# Fitting a minibinder to the helical face of TsaB

A protein surface that mixes leucine, methionine and phenylalanine with lysine and arginine poses two problems: a binder must cover the greasy side chains while leaving the charges with water or a polar partner. Our target, TsaB from Chlamydiia, the dimerization subunit of the tRNA threonylcarbamoyltransferase complex, offers such a surface.

Target sequence: MRSLIIDTSTERGCAAFFEDQKKRFACELPHGLNNSKYLLPEIHRALKSLNWGLQDVDFIAVGVGPGSYTGIRVGVMVAKSMAFALKKPLVSFCSLEGFLPSQDGPFAAIIDARIGGAYLLKGVALKGCGTFEGKAQIVELNQLEHLLKDVKYLVTPQALLIKKKLNELYPEREWIWEEKDPNLFYLNNLATSRYVKGEFGDGRHVELLYLRKTQAELEKEKQKT

Starting 63-residue minibinder: MFDFDLDGLSPRDERLLRFLQKVAQKLLTHPEELSPAQQAKLYRFVNGPVTQELVEEFMRLNY

Computed backbone of the complex, before any changes:
């Protein structure tokens, strides 16, 4: 079973081709909010290296956010276009589901959501797998102490700003921070399970996790009213 | 930086990748150059259900 995994929603984007739970090609995307700039050149390089056409993929999986508005749109546009053109299933995953700690225990995947907020998804890690608690949410940083009281690890694609903000707000709290790439093997296992169970809807649309509107979206909404 | 050789792909794969690269590049570098029609089609394509008619409209726009 062959899959293409895409997520350009966060500062540590990913794309990879898998076959039978084996990572056959991991695309090289530089860190930063513009990592999606390299998505299509890397997919092309992967297809040539594998001697595959896009039609040789059984399903496509895409991260739908939360994260960068432009990054989410590029990744989803690419994945939806490929899935539609090739008549392949499209599986979705929350982009925070890729961020697991290196050790077992309670954790949260977290991203700075700007304007005093964070995107958050809590879970418990066991032997490289995650059991997540509910859905990703946007929360105010000043409400995080209660939500994170039992959390040991904070896992993120970019720690710089969010770690500084939480250290300032909660100087007595000691979380173990891990800044890392999304776990491609775990994401492929998650997406494969959803594909096998038929958990991909009709394949014509996915629900995106923006969670916070952009200023441009707010201005458009004002003009409609 | 997006200059790459598409030789060795099927005509359909080559055409699809070229189109997607143009749209992605525009979004990342010059989003202000998107017309209202281009923005509306992209918004509907990304956020809504995909239909054959929407795909044809989306791919006809010159990105």
């Amino acid at each position: 079973m062959r899959s293409l995994i895409i997520d350009t929603s966060t500062e540590r984007g990913c794309a990879a081709f898998f076959e039978d739970q084996k990572k056959r090609f991991a695309c090289e995307l530089p860190h930063g909010l513009n990592n999606s700039k390299y998505l299509l050149p890397e997919i092309h390089r992967a297809l040539k290296s594998l001697n595959w056409g896009l039609q040789d993929v059984d399903f496509i999986a895409v991260g739908v956010g939360p994260g960068s508005y432009t990054g989410i749109r590029v990744g989803v546009m690419v994945a939806k276009s490929m899935a539609f053109a090739l008549k392949k299933p499209l599986v979705s995953f929350c982009s925070l589901e890729g961020f697991l700690p290196s050790q077992d225990g309670p954790f949260a995947a977290i991203i700075d959501a700007r304007i005093g907020g964070a995107y958050l998804l809590k879970g418990v890690a066991l032997k490289g797998c995650g059991t997540f608690e509910g859905k990703a949410q946007i929360v105010e940083l000043n409400q995080l102490e209660h939500l994170l009281k039992d959390v040991k690890y904070l896992v993120t694609p970019q720690a710089l700003l969010i770690k500084k903000k939480l250290n300032e707000l909660y100087p007595e709290r000691e979380w173990i921070w891990e800044e890392k790439d999304p776990n491609l093997f775990y994401l492929n296992n998650l997406a494969t399970s959803r594909y096998v169970k038929g958990e991909f809807g009709d394949g014509r649309h996915v629900e995106l996790l923006y969670l916070r509107k952009t200023q441009a979206e707010l201005e458009k909404e004002k003009q409609k009213t | 930086m997006f200059d790459f050789d598409l030789d060795g792909l099927s005509p359909r794969d080559e055409r699809l990748l070229r189109f997607l690269q143009k749209v992605a590049q525009k979004l990342l570098t010059h989003p202000e150059e998107l017309s209202p029609a281009q923005q509306a089609k992209l918004y509907r394509f990304v956020n809504g259900p995909v239909t054959q008619e929407l795909v044809e409209e989306f791919m006809r726009l010159n990105y």

All structures and binding changes here are computed predictions, not measurements. Each design adds substitutions to the baseline, the best binder so far, and is compared with it.

## 1. D13Q

Binder D13, in helix 1, rests against target L54 and hydrogen-bonds to its backbone. With D13Q, predicted binding matches the baseline, which stays in place. Glutamine makes similar contacts with target A85 instead, perhaps an even trade.

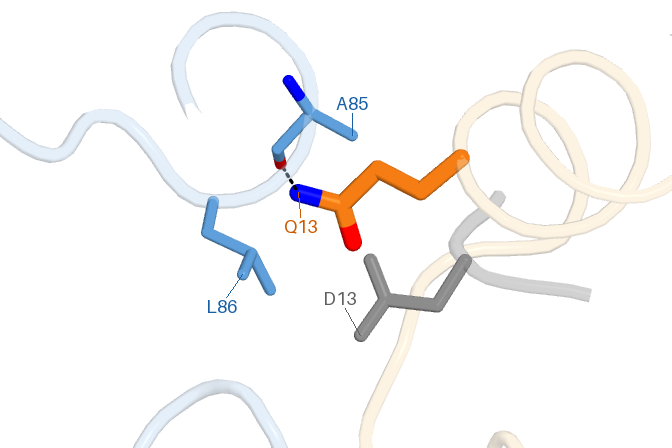
D13Q near target A85 and L86, with the old binder laid onto the new pose (old side chain gray, new orange, target blue). Each close-up shows one of several predicted models, with close polar atoms joined by dashes; a bond that most other predictions lack is treated as absent in the text.

## 2. L17W

In helix 1, L17 only grazes target L40, L54 and M82. The predicted verdict on L17W is steady binding, so leucine stays. Tryptophan reaches target L40, I43, H44, L47 and L54, but helix 2 loses some packing, which may cancel the gain.

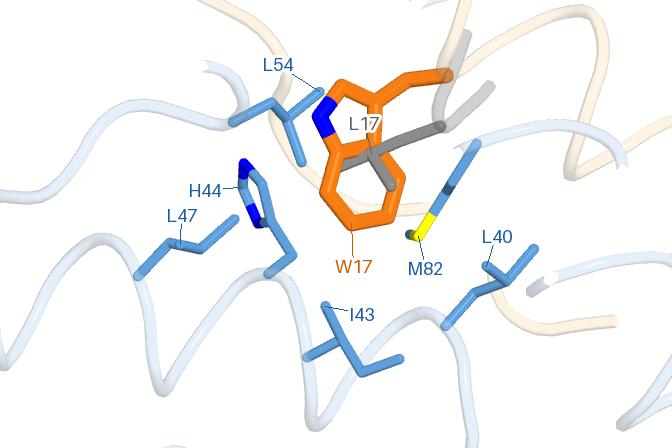
L17W among target L40, I43, H44, L47, L54 and M82.

## 3. D7T

D7T changes a loop residue that brushes target H44 and K48. Modelled binding holds, and the baseline stands. Threonine touches the same pair just as lightly, suggesting a peripheral position.

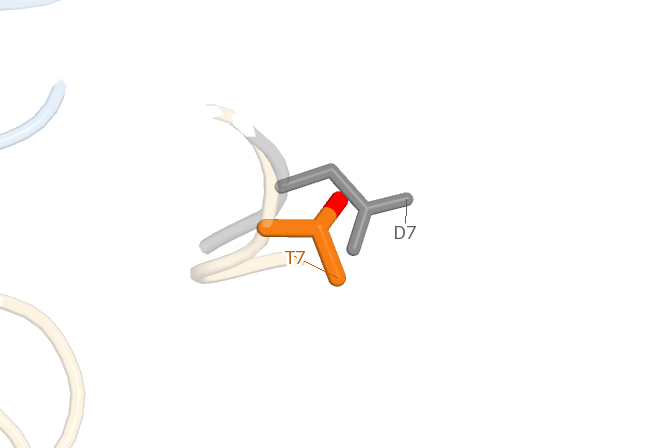
D7T, with no target residue close enough to draw.

## 4. F2Q

Binder F2, in the opening loop, lies against target K37. With F2Q, the design is expected to equal the baseline, which is retained. Glutamine finds no lasting contact, so the ring probably contributes little in this pose.

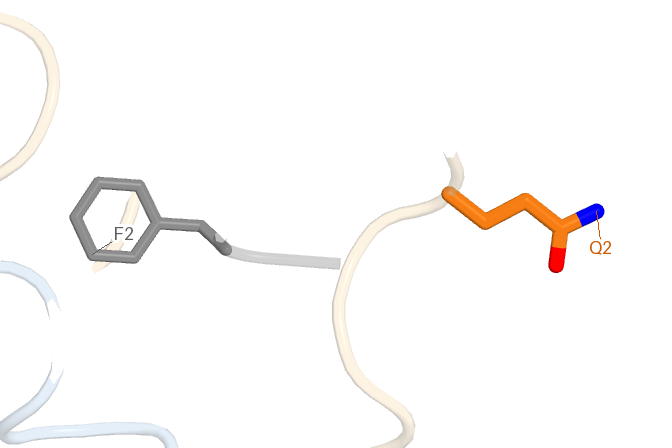
F2Q, with the old binder laid onto the new pose and no target residue near enough to draw.

## 5. L20K/F58V

Binder L20, in helix 1, nestles among target L40, M77, V78 and S81, while F58 in helix 3 also meets M77. Predicted binding with L20K/F58V is far worse, and the pair is dropped. No reliable pose emerges. Burying a lysine charge may be costly, as may shrinking the phenylalanine, but the effects cannot be separated.

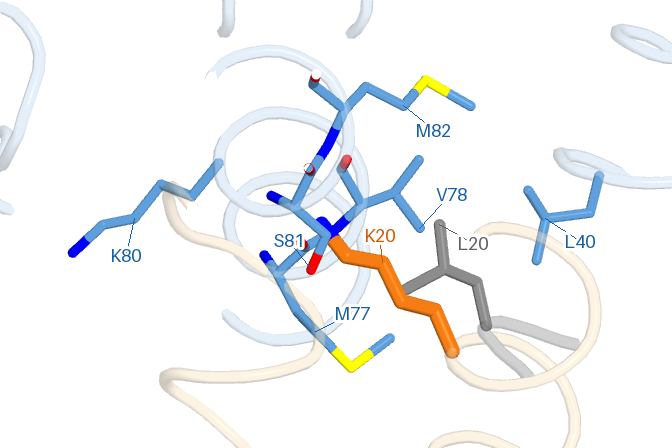
L20K laid onto the earlier design's pose, among target L40, M77, V78, K80, S81 and M82.

## 6. L27H

L27H replaces a helix 1 leucine that leans on target V74. Computed binding falls sharply, so leucine stays. The variant cannot be placed with confidence; a polar ring plausibly makes a poor partner for valine.

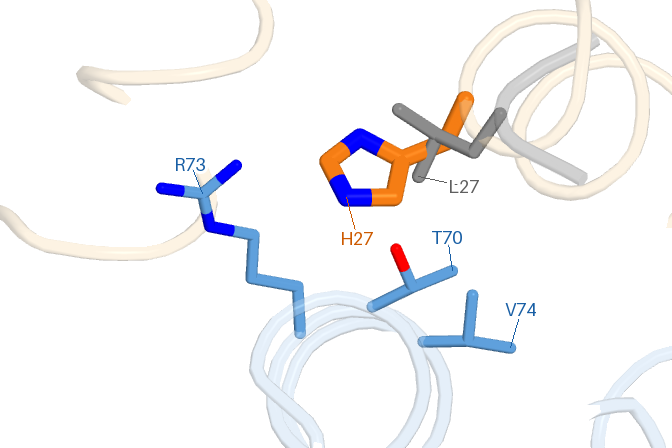
L27H beside target T70, R73 and V74.

## 7. Q39V

Binder Q39, in helix 2, has no consistent target contact. Against Q39V, the baseline is predicted to remain much the better binder. The new pose is uncertain, and the contacts do not explain the loss. One possibility is that valine, branched close to the backbone, weakens the helix.

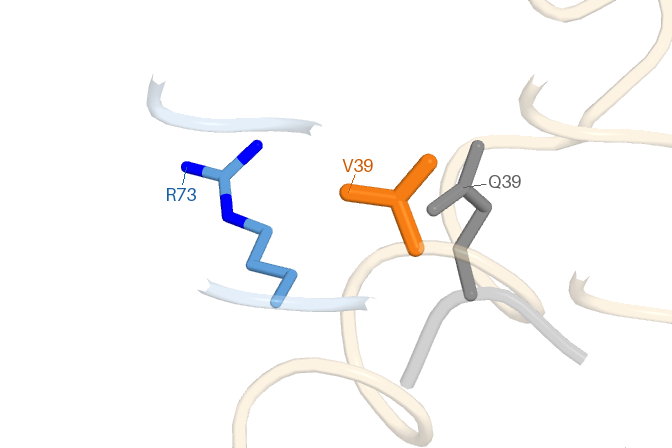
Q39V near target R73.

## 8. L27P

Binder L27, the partner of target V74, now becomes proline. The modelled verdict is far weaker binding, and L27P is discarded. There is no dependable pose to inspect, but proline lacks a backbone hydrogen-bond donor and may distort helix 1 as well as removing leucine's packing.

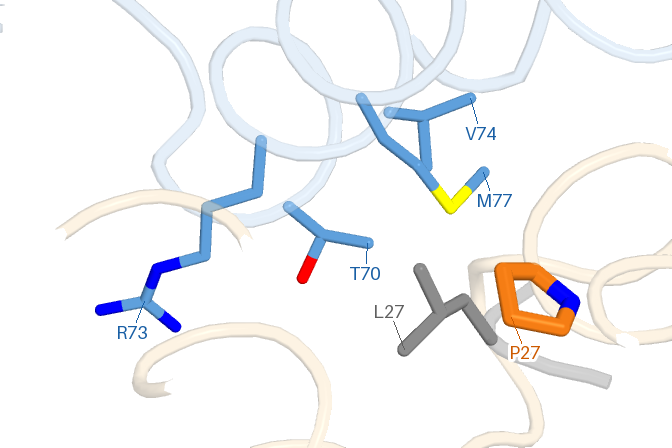
L27P beside target T70, R73, V74 and M77.

## 9. L28A/V46A

L28A/V46A trims two side chains. Helix 1 L28 touches target S36 and K37; helix 2 V46 touches target R73, V76 and M77, and its backbone hydrogen-bonds to K80. Predicted binding worsens, and the pair is set aside.

A28 skims target T70 and V74, while A46 keeps only R73. Thinner helix 2 packing could explain the loss, though this design isolates neither substitution.

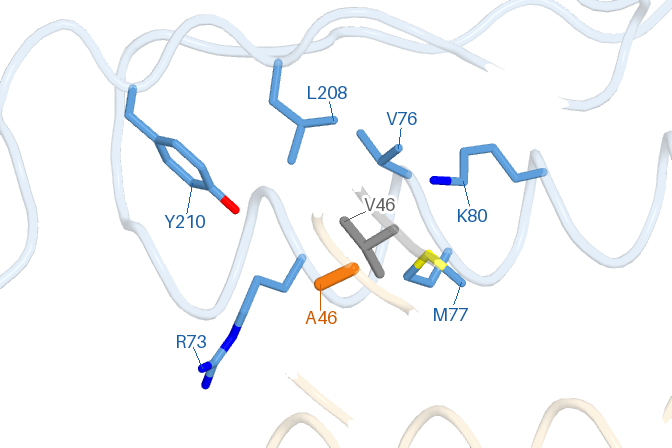
V46A among target R73, V76, M77, K80, L208 and Y210.

## 10. Q21F/Y43N

Helix 1 Q21 scarcely reaches target L40, and helix 2 Y43 has no stable target partner. With Q21F/Y43N, the design is predicted to outperform the baseline and takes its place.

F21 settles against target L40 and M82, and N43 hydrogen-bonds to target R73. A ring suits the greasy patch and an amide suits arginine, so either or both may help.

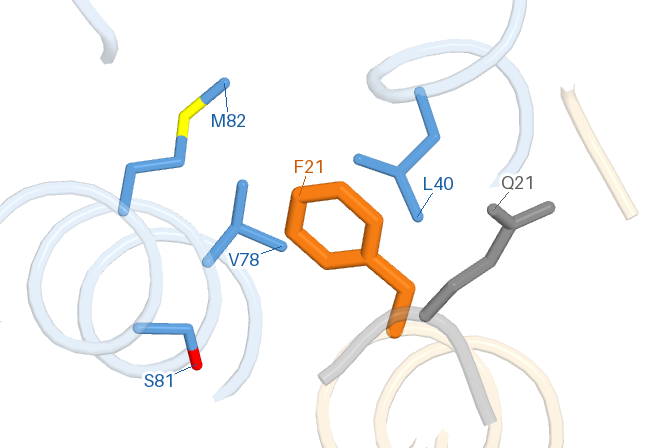
Q21F near target L40, V78, S81 and M82, with the old binder laid onto the new pose.

## 11. L28A

In this baseline, binder L28 contacts target S36, K37 and V74. The computed verdict on L28A alone is greatly improved binding, and it is carried forward.

Alanine still meets K37 and V74. Elsewhere, binder D3 gains a salt bridge to target K48, and binder F21 reaches target L54. A smaller side chain may let the helix seat better. This casts suspicion on V46A in design 9, although the backgrounds differ.

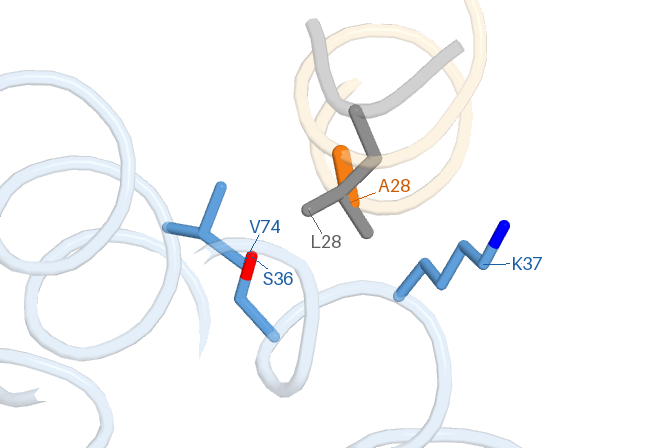
L28A beside target S36, K37 and V74.

## 12. Q39N

Q39N shortens a helix 2 side chain that now hydrogen-bonds to target R73. Predicted binding holds, and glutamine stays. Asparagine only brushes R73, so that bond appears dispensable, perhaps because binder N43 also engages the arginine.

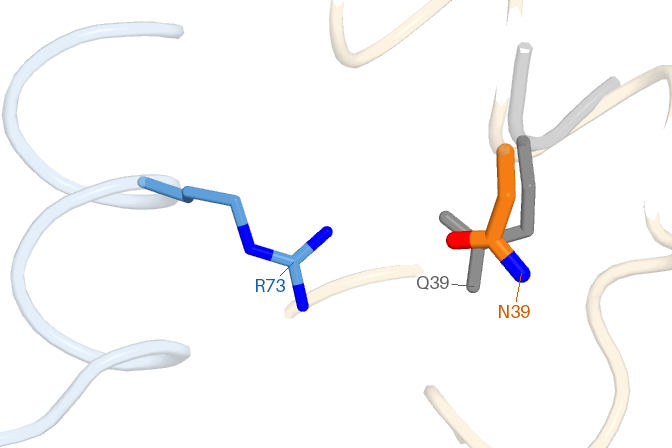
Q39N near target R73.

## 13. D5N

Binder loop residue D5 rests on target G53. With D5N, expected binding is level with the baseline, which stands. Asparagine keeps that contact and adds a backbone-to-backbone hydrogen bond with target L54, possibly offset by the loss of binder D3's salt bridge.

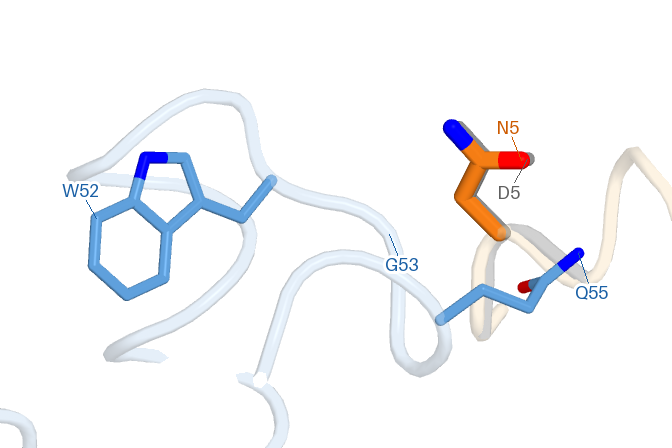
D5N near target W52, G53 and Q55.

## 14. L20W

Binder L20 now lies against target M77 and S81. The modelled verdict on L20W is little change, so leucine remains. Tryptophan keeps both partners and adds target F84, but contacts elsewhere are both gained and lost. The position seems to accept hydrophobic bulk without rewarding it.

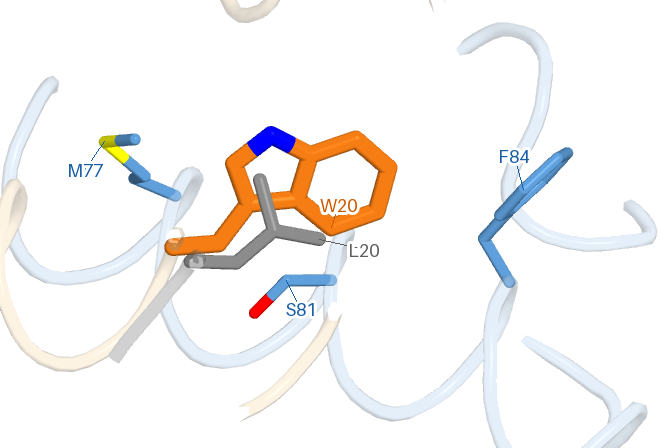
L20W against target M77, S81 and F84.

## 15. L16N

L16N replaces a helix 1 leucine lying on target F84. Predicted binding improves, making this the baseline. Asparagine hardly touches F84, and some packing disappears elsewhere, so the contacts do not explain the gain. A polar residue may simply suit this partly exposed edge.

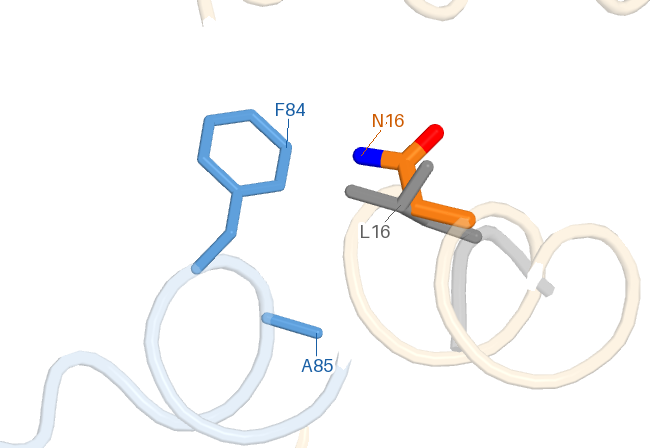
L16N near target F84 and A85.

## 16. L9Y/A28F

Binder loop residue L9 touches target L86, and binder A28 meets target K37 and V74. Against L9Y/A28F, the baseline is predicted to bind far better and is kept.

Y9 contacts target Q55 and L86, hydrogen-bonding to the latter's backbone, while F28 adds target S36. However, binder F4, L17 and F21 each lose packing. Bulk at position 28 may unseat the helix, consistent with design 11, but tyrosine could share the blame.

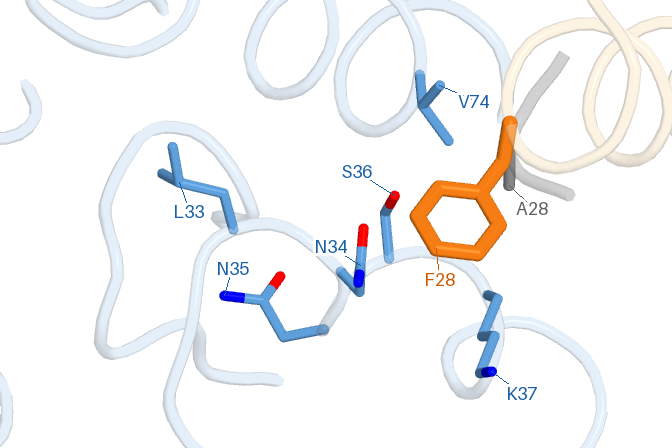
A28F among target L33, N34, N35, S36, K37 and V74.

## 17. F21G

Binder F21 spans target L40, L54, S81 and M82. The computed verdict on F21G is weaker binding, so phenylalanine stays. Glycine retains only a glancing contact with L40, probably leaving the patch uncovered and helix 1 more flexible.

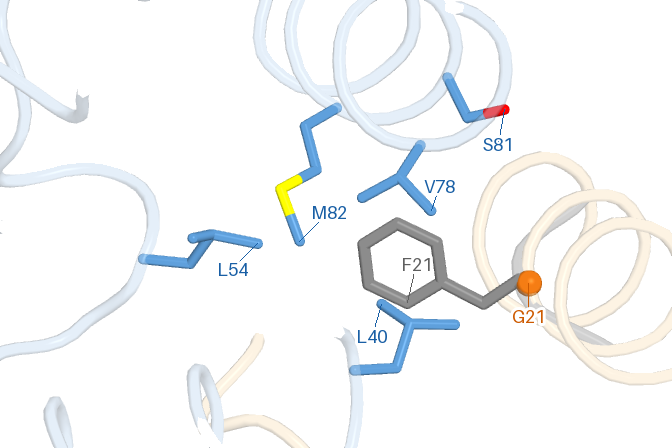
F21G near target L40, L54, V78, S81 and M82.

## 18. G48N

G48N alters the loop after helix 2, where the glycine backbone hydrogen-bonds to target K80. Predicted binding holds, and the baseline is unchanged. Asparagine preserves the bond, presumably because it requires no particular side chain.

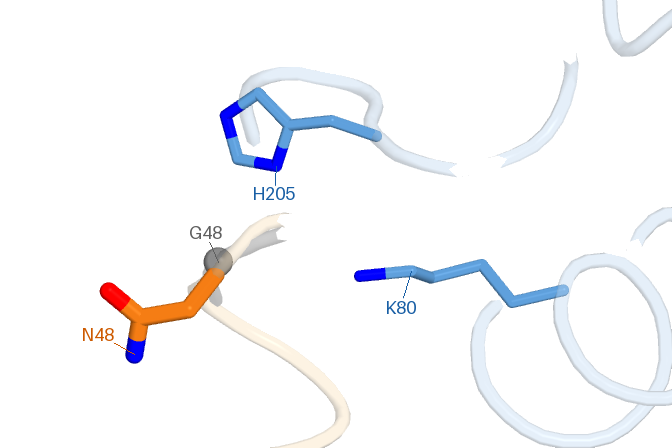
G48N beside target K80 and H205.

## What this target wants

The best design carries L16N/Q21F/L28A/Y43N. Its interface is modelled with confidence, and it is predicted to bind far better than the start.

Final sequence: MFDFDLDGLSPRDERNLRFLFKVAQKLATHPEELSPAQQAKLNRFVNGPVTQELVEEFMRLNY

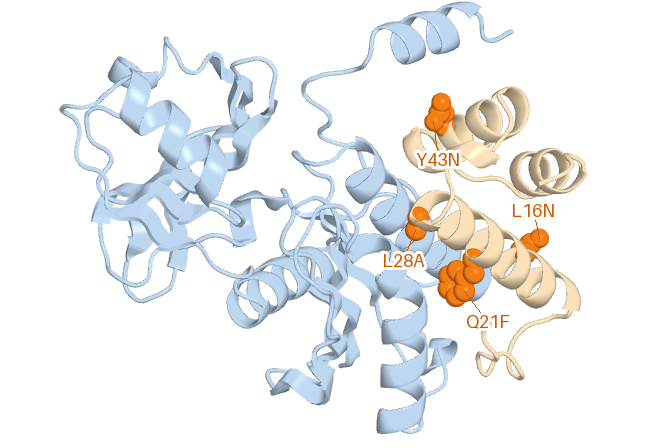
The final complex, with target pale blue, binder pale orange and side chains that differ from the start as orange spheres.

The predictions favor a hydrophobic face on binder helix 1: an aromatic ring at 21 over target L40, L54 and M82, a nonpolar residue at 20, and leucine at 27 against target V74. They prefer small alanine at 28 and polar asparagine at 16.

On helix 2, the favored design covers target M77 with L42, F45 and V46, and offers the amides of Q39 and N43 to target R73. Binder backbone groups engage target K80, while binder V50 and V55 cover target F84.

The predictions argue against histidine or proline at 27, valine at 39 and glycine at 21. Bulk at 28 also looks unfavorable, while lysine at 20 and trimming at 46 or 58 are suspect only from paired substitutions. Single substitutions in the loops change little, and added contacts alone do not ensure better predicted binding.